# A minibinder against a RES domain-containing protein

The target was a RES domain-containing protein from Cyanophyceae.

Target sequence: MAPQEPLEEPLAPHPEPPPDFGSRSLPVVESNSPWYRLNPARYSSALFFDRSGRGRFDGAELGYGILYVGADEYAAFIECFGRVHGARGVAESALQMRNLVRITSARPLLLADLTGSGLVKLGADSRIASGPYLMARKWAQAIWEHPSAVDGLRYHSRHDDTRICCGLFDRTRSLLREENLGNLVEQHPVLLAQMLAHYDYGLL

Starting binder sequence: KSLREYQNDREELKGGFENLMSKPRKSVSALKFVLRVLKRLRREVEENFGSDAAKELVAKIETLMAEVEEALQ

Here is the predicted structure of the unmutated complex.
Amino acid sequence: MAPQEPLEEPLAPHPEPPPDFGSRSLPVVESNSPWYRLNPARYSSALFFDRSGRGRFDGAELGYGILYVGADEYAAFIECFGRVHGARGVAESALQMRNLVRITSARPLLLADLTGSGLVKLGADSRIASGPYLMARKWAQAIWEHPSAVDGLRYHSRHDDTRICCGLFDRTRSLLREENLGNLVEQHPVLLAQMLAHYDYGLL
Amino acid sequence: KSLREYQNDREELKGGFENLMSKPRKSVSALKFVLRVLKRLRREVEENFGSDAAKELVAKIETLMAEVEEALQ
């Protein structure tokens, strides 16, 4: 069988949410606590629903807040310290300035699934989690507004696509609790050693 | 912290060391950190436990420390 000649058209931009998005079924997954965040140690709480408009799924124009968490400690680690431009490690002082925080909820959360087949069902592709922020924010806004009133969204880390991250909408605020577990260097040195080995990072 | 938790920590550090040693290029700073943590575990076990099981764990920690020290030469 002869191979088909590839199309020479330019890559299509990531689609916008369709006009009838609110009438379509969302792909939803149940997510159970705990989740993890490496939160700057200068803050007394990690339960800060960001409205700055700087995050991938932020809703700054429309006023909802979002809390970014990892589904495990490795996701929280790599979201903070993921390699950019060939960096080969993480500074010990940078690790000491952040606390590992465990976040739990009073019930399982229902998240829009932006992973795997969820992308196809949504009418999106993987660029929603790795591509331009402007498009990602349009989808996050549409999901937040969807009649399902989901608790947040679930996506792959762009630094390590085997790790799951979640964005929790501020409508979950009353459900969440936090436990400050301290920094990785002093309070979790065995975990840190495993993370360094896993990602082949030095400790600078 | 229980002696069982220290035993698990030592096993996890052994796994981490083996992972670091499987790489084409070994990270000296990561290996030094593993050694630093092993020294901390040994001290804490010695300070808080006196049983025969604790002495056996200290010996296992010291064996792993020697392996890490050899890799750093």

The structures and binding effects described here were all computed, and none should be taken as an experimental finding.

## The second helix and the loop before it

Round 1 changed binder phenylalanine 33 to lysine. From the second helix, the ring had rested against target Pro189, Leu192, Ala193 and Leu203. With lysine there, predicted association was strongly disfavored relative to the parent sequence, and the replacement was dropped. The variant could not be placed reliably on the target, probably because a charged side chain was a poor substitute for a ring covering a hydrophobic patch.

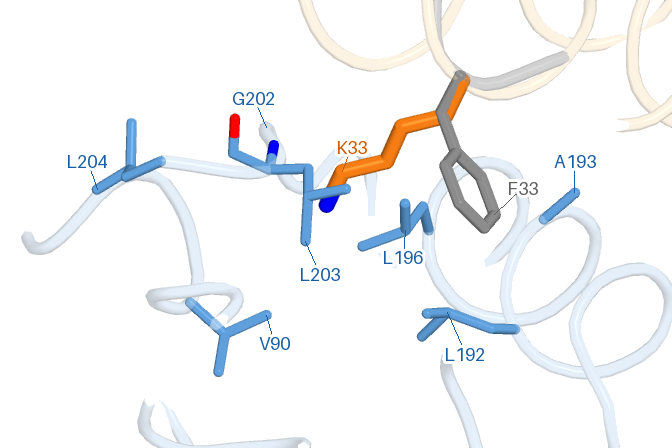
Phenylalanine 33 (gray) to lysine (orange), overlaid on the earlier pose, with target residues including Leu192, Ala193 and Leu203 in blue. These views use one predicted model apiece and draw its polar contacts as dashes; only those that persist from model to model count as bonds in the text.

Round 2 changed lysine 23 to alanine in the binder's loop. The lysine had hydrogen-bonded to the backbone of target Ala197 and lain against Asp200. The replacement was predicted to be roughly neutral for binding, and the parent sequence was kept. Alanine only grazed Asp200, and binder Asn19 lost its hold on Ala197, so these contacts seemed dispensable in this setting.

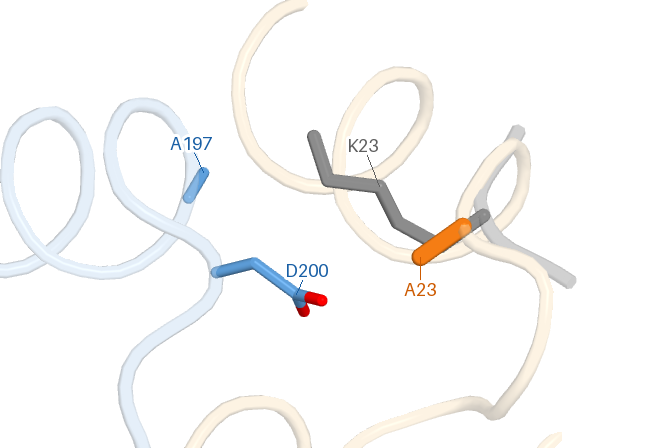
Lysine 23 to alanine, beside target Ala197 and Asp200.

Round 3 changed arginine 36 to tyrosine on the binder's second helix, where the arginine had formed a salt bridge with target Glu92. With tyrosine swapped in, the design ended up a far weaker binder in the prediction and was set aside. No dependable bound arrangement emerged. A neutral ring cannot supply a positive charge, which suggested that the salt bridge mattered.

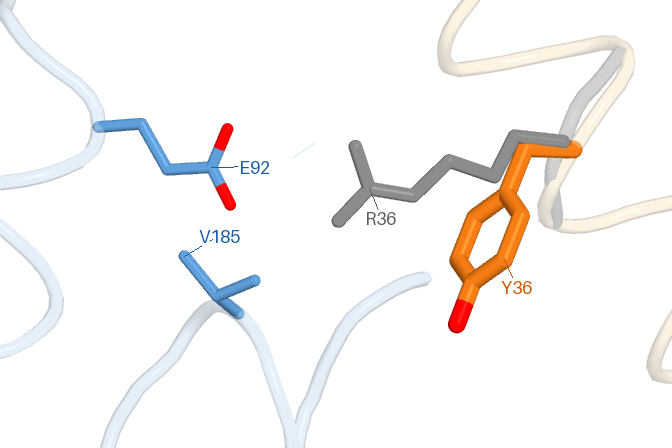
Arginine 36 to tyrosine, with target Glu92 and Val185.

Round 4 changed alanine 30 to isoleucine, early in the same helix, where the methyl group had just brushed target Leu196 and Tyr201. This reduced predicted binding, and alanine stayed. Isoleucine leaned on target Leu196, Tyr201 and Gly202, and binder Lys23 gained a salt bridge to target Asp200, but binder Asn19 came away from target Ala197. The added bulk may have cost more in overall fit than it returned locally.

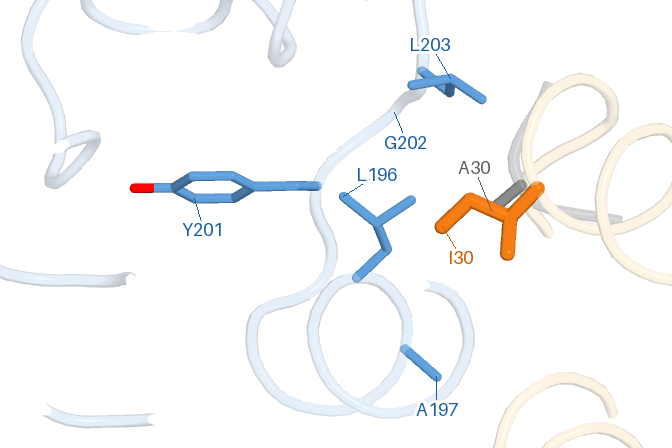
Alanine 30 to isoleucine, near target Leu196, Tyr201 and Gly202.

Round 5 changed binder lysine 23 to tyrosine, at the loop position that had touched target Ala197 and Asp200. For this variant, modelled association was favored over the parent sequence, and Tyr23 was carried forward. The binder shifted, with the ring lying on Ala197. Binder Leu20, Ser27 and Ser29 picked up target Ala193, Ala197 and Gly202, respectively, while binder Asp9 left target Val190 and binder Asn19 left Ala197. The gain may have come from this reseating as much as from the ring itself.

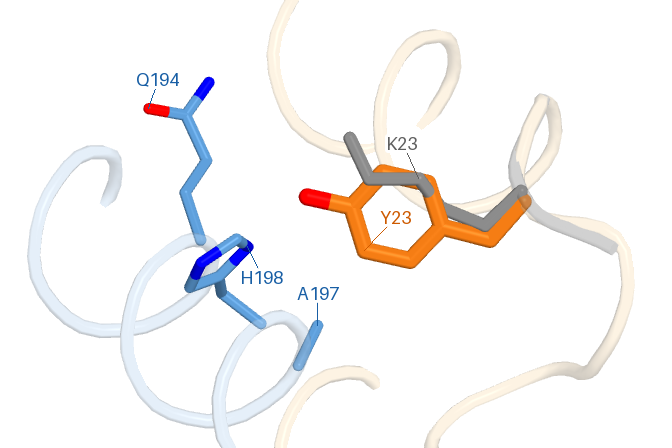
Lysine 23 to tyrosine, the old binder overlaid on the new pose, with target Gln194, Ala197 and His198.

Round 6 changed binder alanine 30 to phenylalanine. In the new parent sequence, the alanine had sat against target Ala193 and Ala197. The replacement was predicted to be highly detrimental to binding and was discarded. The ring reached target Leu196 as well, but the binder moved. Its Asp9 and Glu12 gained contacts, while its Leu20 parted from Ala193 and its Tyr23 and Ser27 from Ala197. Again, a larger residue here seemed to disturb the surrounding fit.

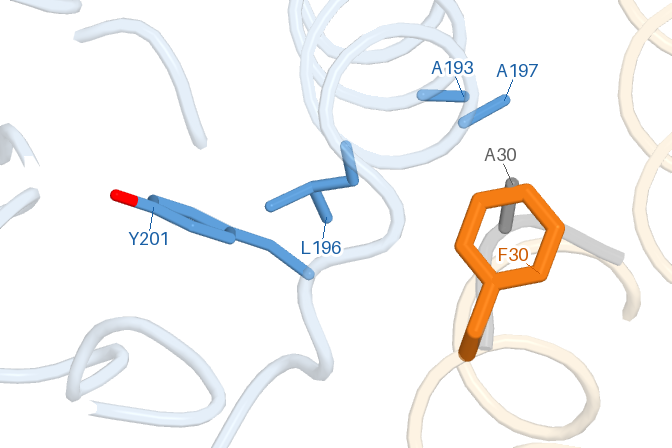
Alanine 30 to phenylalanine, among target Ala193, Leu196, Ala197 and Tyr201.

Round 7 changed serine 27 to phenylalanine in the binder's loop, where serine had rested on target Ala197. The design came out a much weaker predicted binder, and the parent sequence stood. The ring scarcely reached target Asp200. Binder Ser29 traded its contact with target Gly202 for a hydrogen bond to the Leu203 backbone, and binder Leu20 and Tyr23 lost packing. A large hydrophobic group probably found little to bury itself against here.

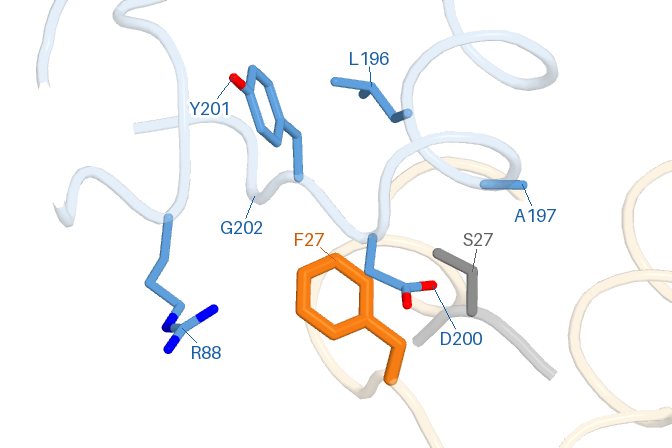
Serine 27 to phenylalanine, near target Ala197, Asp200 and Tyr201.

Round 8 changed binder serine 27 to asparagine, starting from the same contact with target Ala197. This boosted predicted binding, and Asn27 joined Tyr23 in the parent sequence. The asparagine hydrogen-bonded to target Asp200 and the backbone of Tyr201. The binder shifted again, restoring contacts from its Asp9, Glu12 and Asn19 while giving up the packing that its Leu20, Tyr23 and Ser29 had gained in round 5. A short amide, able to donate and accept hydrogen bonds, appeared well suited to this polar target loop.

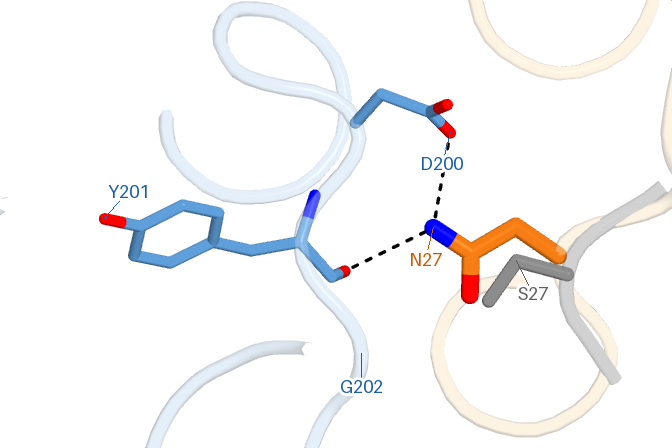
Serine 27 to asparagine, the old binder overlaid on the new pose, with target Asp200, Tyr201 and Gly202.

## Around target Glu92 and Pro189

Round 9 changed binder arginine 36 to lysine, at the salt bridge with target Glu92. Predicted association was heavily disfavored relative to the parent sequence, so arginine remained. Lysine kept the charge but made only glancing contact with Glu92. Taken with the tyrosine result, this implied a need for arginine's reach and broad guanidinium group as well as its charge.

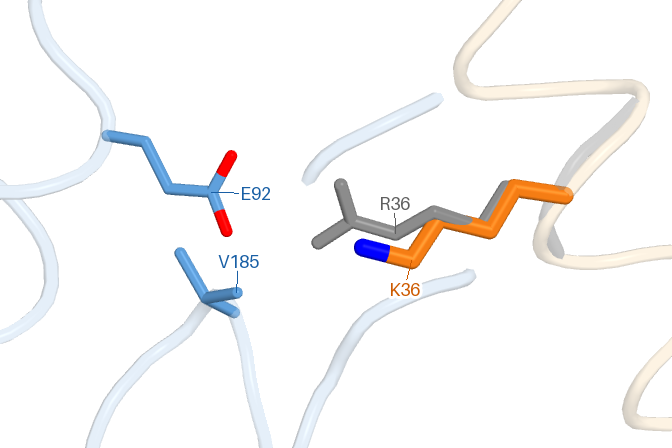
Arginine 36 to lysine, with target Glu92 and Val185.

Round 10 changed valine 37 to tyrosine on the binder's second helix, where valine had sat against target Pro189. The replacement was predicted to be very damaging to binding and was not kept. Tyrosine still met Pro189, but the binder moved, its Leu20 and Tyr23 gaining packing as its Asp9, Glu12 and Asn19 lost contacts. The ring was probably too large for the existing arrangement.

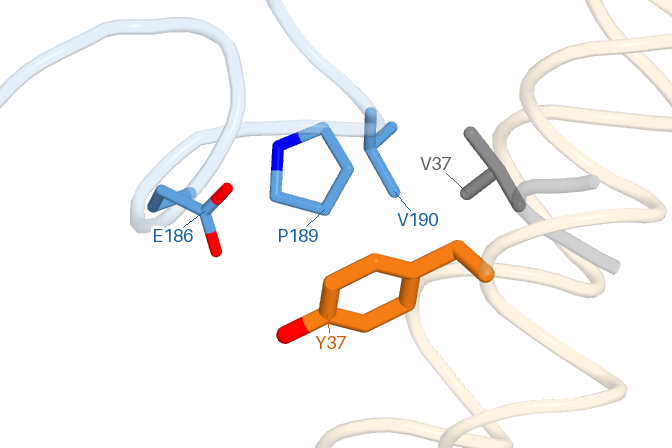
Valine 37 to tyrosine, beside target Glu186, Pro189 and Val190.

Round 11 changed binder valine 37 to lysine, at the same contact with target Pro189. With lysine in place, the design was expected to be a far weaker binder, and valine was retained. Lysine kept the proline contact and added a salt bridge to target Glu186 and a hydrogen bond to the Val185 backbone. Yet the binder shifted with the same gains and losses as for tyrosine, and the new polar bonds apparently could not compensate.

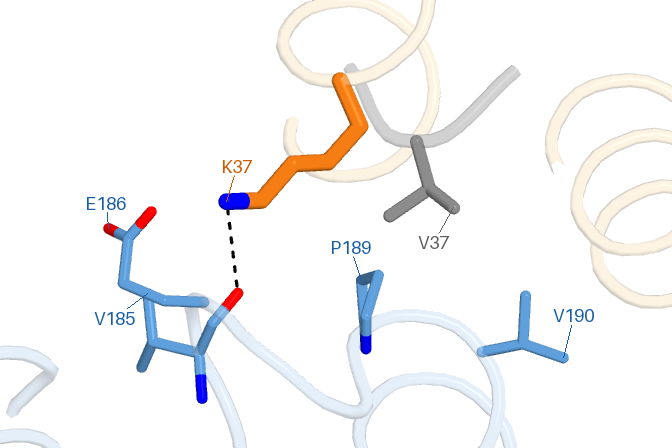
Valine 37 to lysine, with target Val185, Glu186 and Pro189.

## Along the target helix and its adjoining loop

Round 12 changed aspartate 9 to glutamate on the binder's first helix, where aspartate had touched target Val190. This sharply reduced computed binding, and the replacement was dropped. Glutamate still lay against Val190, while binder Ala30 gained target Leu196 and binder Glu12 lost target Gln194. These modest differences did not explain so large an effect.

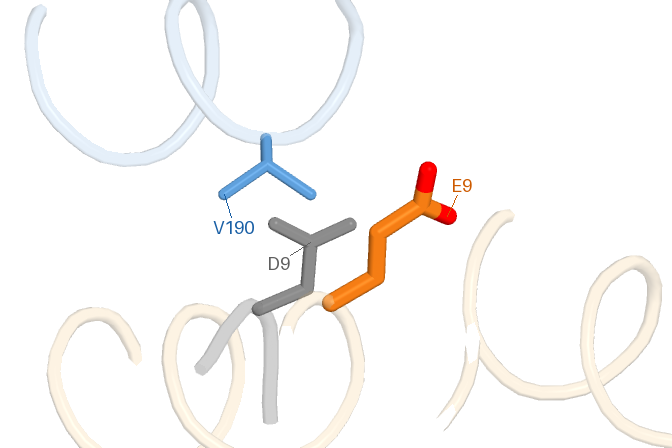
Aspartate 9 to glutamate, beside target Val190.

Round 13 changed binder alanine 30 to leucine. By now the alanine only skimmed target Leu196, Tyr201 and Leu203. For the leucine variant, modelled association was disfavored, and the parent sequence was kept. Leucine settled on target Leu196 and Ala197, while binder Asn19 lost its packing on Ala197. As with isoleucine and phenylalanine, extra local contact came with losses elsewhere, suggesting that alanine's small size was useful.

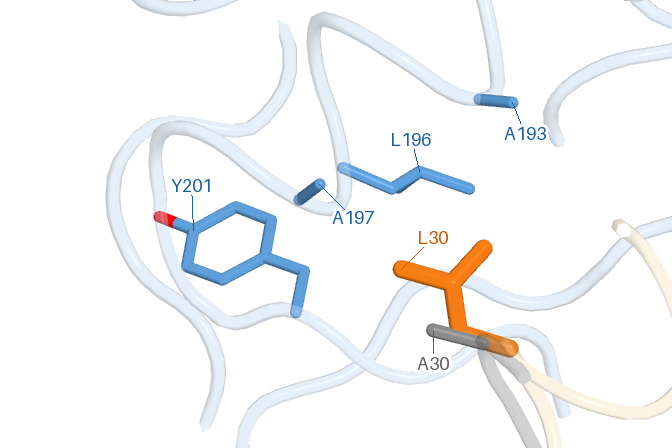
Alanine 30 to leucine, among target Ala193, Leu196, Ala197 and Tyr201.

Round 14 changed binder asparagine 27 to isoleucine. The asparagine had hydrogen-bonded to target Asp200 and the Tyr201 backbone. The replacement was predicted to be severely detrimental to binding and was rejected. Isoleucine lay against Asp200 without those bonds. Since no other contacts changed, this was the clearest sign that the amide's hydrogen bonding mattered.

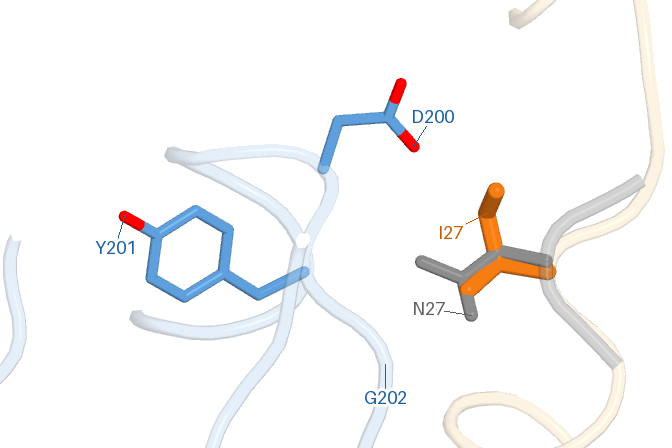
Asparagine 27 to isoleucine, with target Asp200, Tyr201 and Gly202.

Round 15 changed binder aspartate 9 to serine, at the first helix's contact with target Val190. The swap left a much weaker predicted binder, so aspartate stayed. Serine hardly reached Val190. With both a longer acid and a shorter neutral residue faring poorly, aspartate's particular size and charge may have counted, although no charged partner was evident.

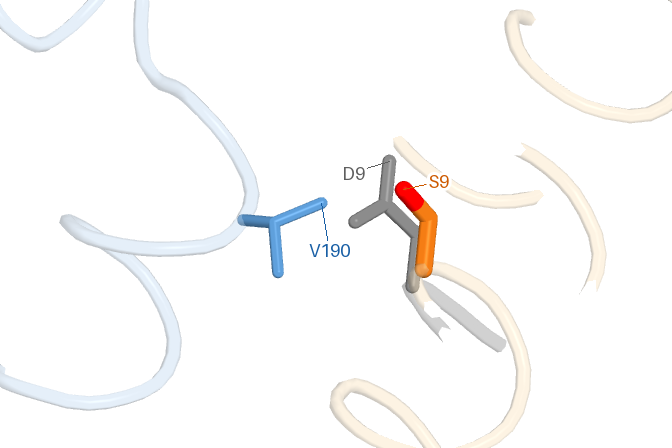
Aspartate 9 to serine, beside target Val190.

Round 16 changed binder asparagine 27 to valine, again at the link to target Asp200 and Tyr201. The effect was a steep fall in predicted binding, and asparagine was retained. Valine rested on target Ala197 in a shifted pose. Binder Arg25 gained a salt bridge to Asp200 and binder Leu20 and Tyr23 gained packing, but binder Asp9, Glu12 and Asn19 lost contacts. Nonpolar contact once more seemed unable to stand in for the amide's bonds.

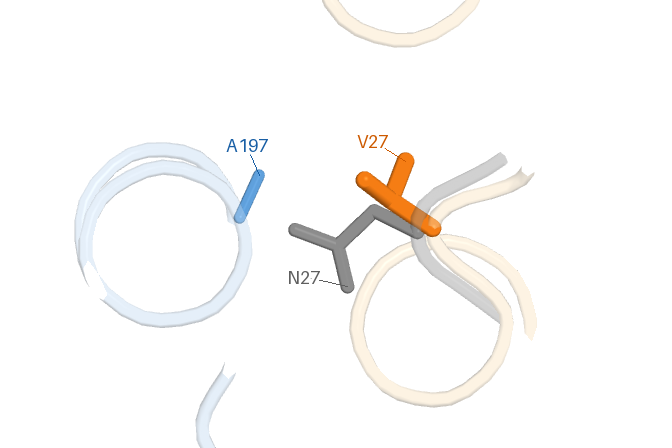
Asparagine 27 to valine, the old binder overlaid on the new pose, with target Ala197.

Round 17 changed binder valine 37 to isoleucine, where valine had lain on target Pro189. Computed association was strongly disfavored relative to the parent sequence, which stood. Isoleucine kept that contact and binder Ala30 gained target Leu196, but binder Glu12, Asn19 and Tyr23 lost interactions with target Gln194, Ala197 and Asp200, respectively. Even one extra carbon appeared to be more than this site could comfortably take.

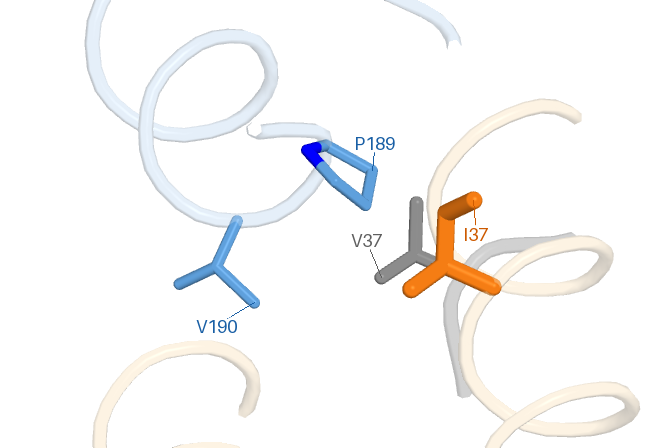
Valine 37 to isoleucine, with target Pro189 and Val190.

Round 18 changed binder tyrosine 23 to lysine, restoring the starting residue. Tyrosine had hydrogen-bonded to the backbones of target Ala197 and His198 and leaned on Asp200. The replacement was predicted to be about neutral for binding, and tyrosine was kept. Lysine held only the Asp200 contact. Tyrosine's earlier advantage thus seemed to depend on context, fading once binder Asn27 was present.

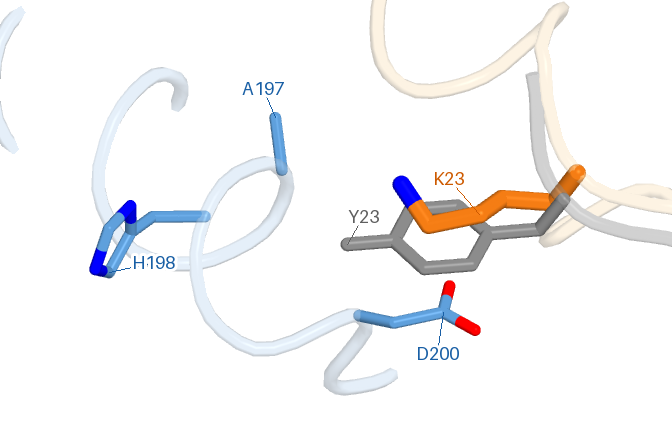
Tyrosine 23 to lysine, with target Ala197, His198 and Asp200.

## The interface as a whole

The best design carried lysine 23 to tyrosine and serine 27 to asparagine. It was predicted to bind far better than the starting binder, and its interface was modelled with confidence.

Final binder sequence: KSLREYQNDREELKGGFENLMSYPRKNVSALKFVLRVLKRLRREVEENFGSDAAKELVAKIETLMAEVEEALQ

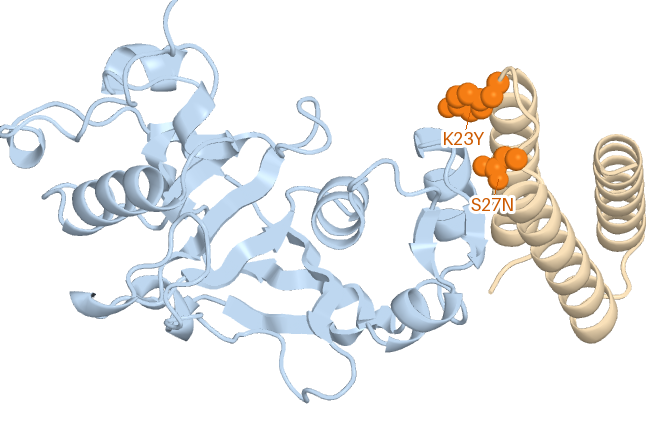
The final complex, with the target pale blue, the binder pale orange and the side chains that differ from the start as orange spheres.

The predictions favored a hydrophobic center with polar anchors on either side. Binder Phe33 covered target Pro189, Leu192, Ala193, Leu196 and Leu203. On one side, binder position 36 favored arginine for its salt bridge to target Glu92. On the other, position 27 favored asparagine for its hydrogen bonds to target Asp200 and Tyr201. Around these, the preferred binder residues were compact: alanine at 30, valine at 37 against target Pro189, and aspartate at 9 against target Val190. Position 23 was more forgiving, accepting tyrosine or lysine alongside Asn27. Binder Glu12, Leu13, Asn19, Leu20, Ser29 and Arg40 also touched the target, but their preferences went untested.

The predictions argued against lysine in the hydrophobic center, hydrophobic residues at 27 and added bulk at 30 or 37, and even conservative replacements at 9 and 36 were costly. They favored side chains that suited the fit of the whole binder over those that merely added local contacts.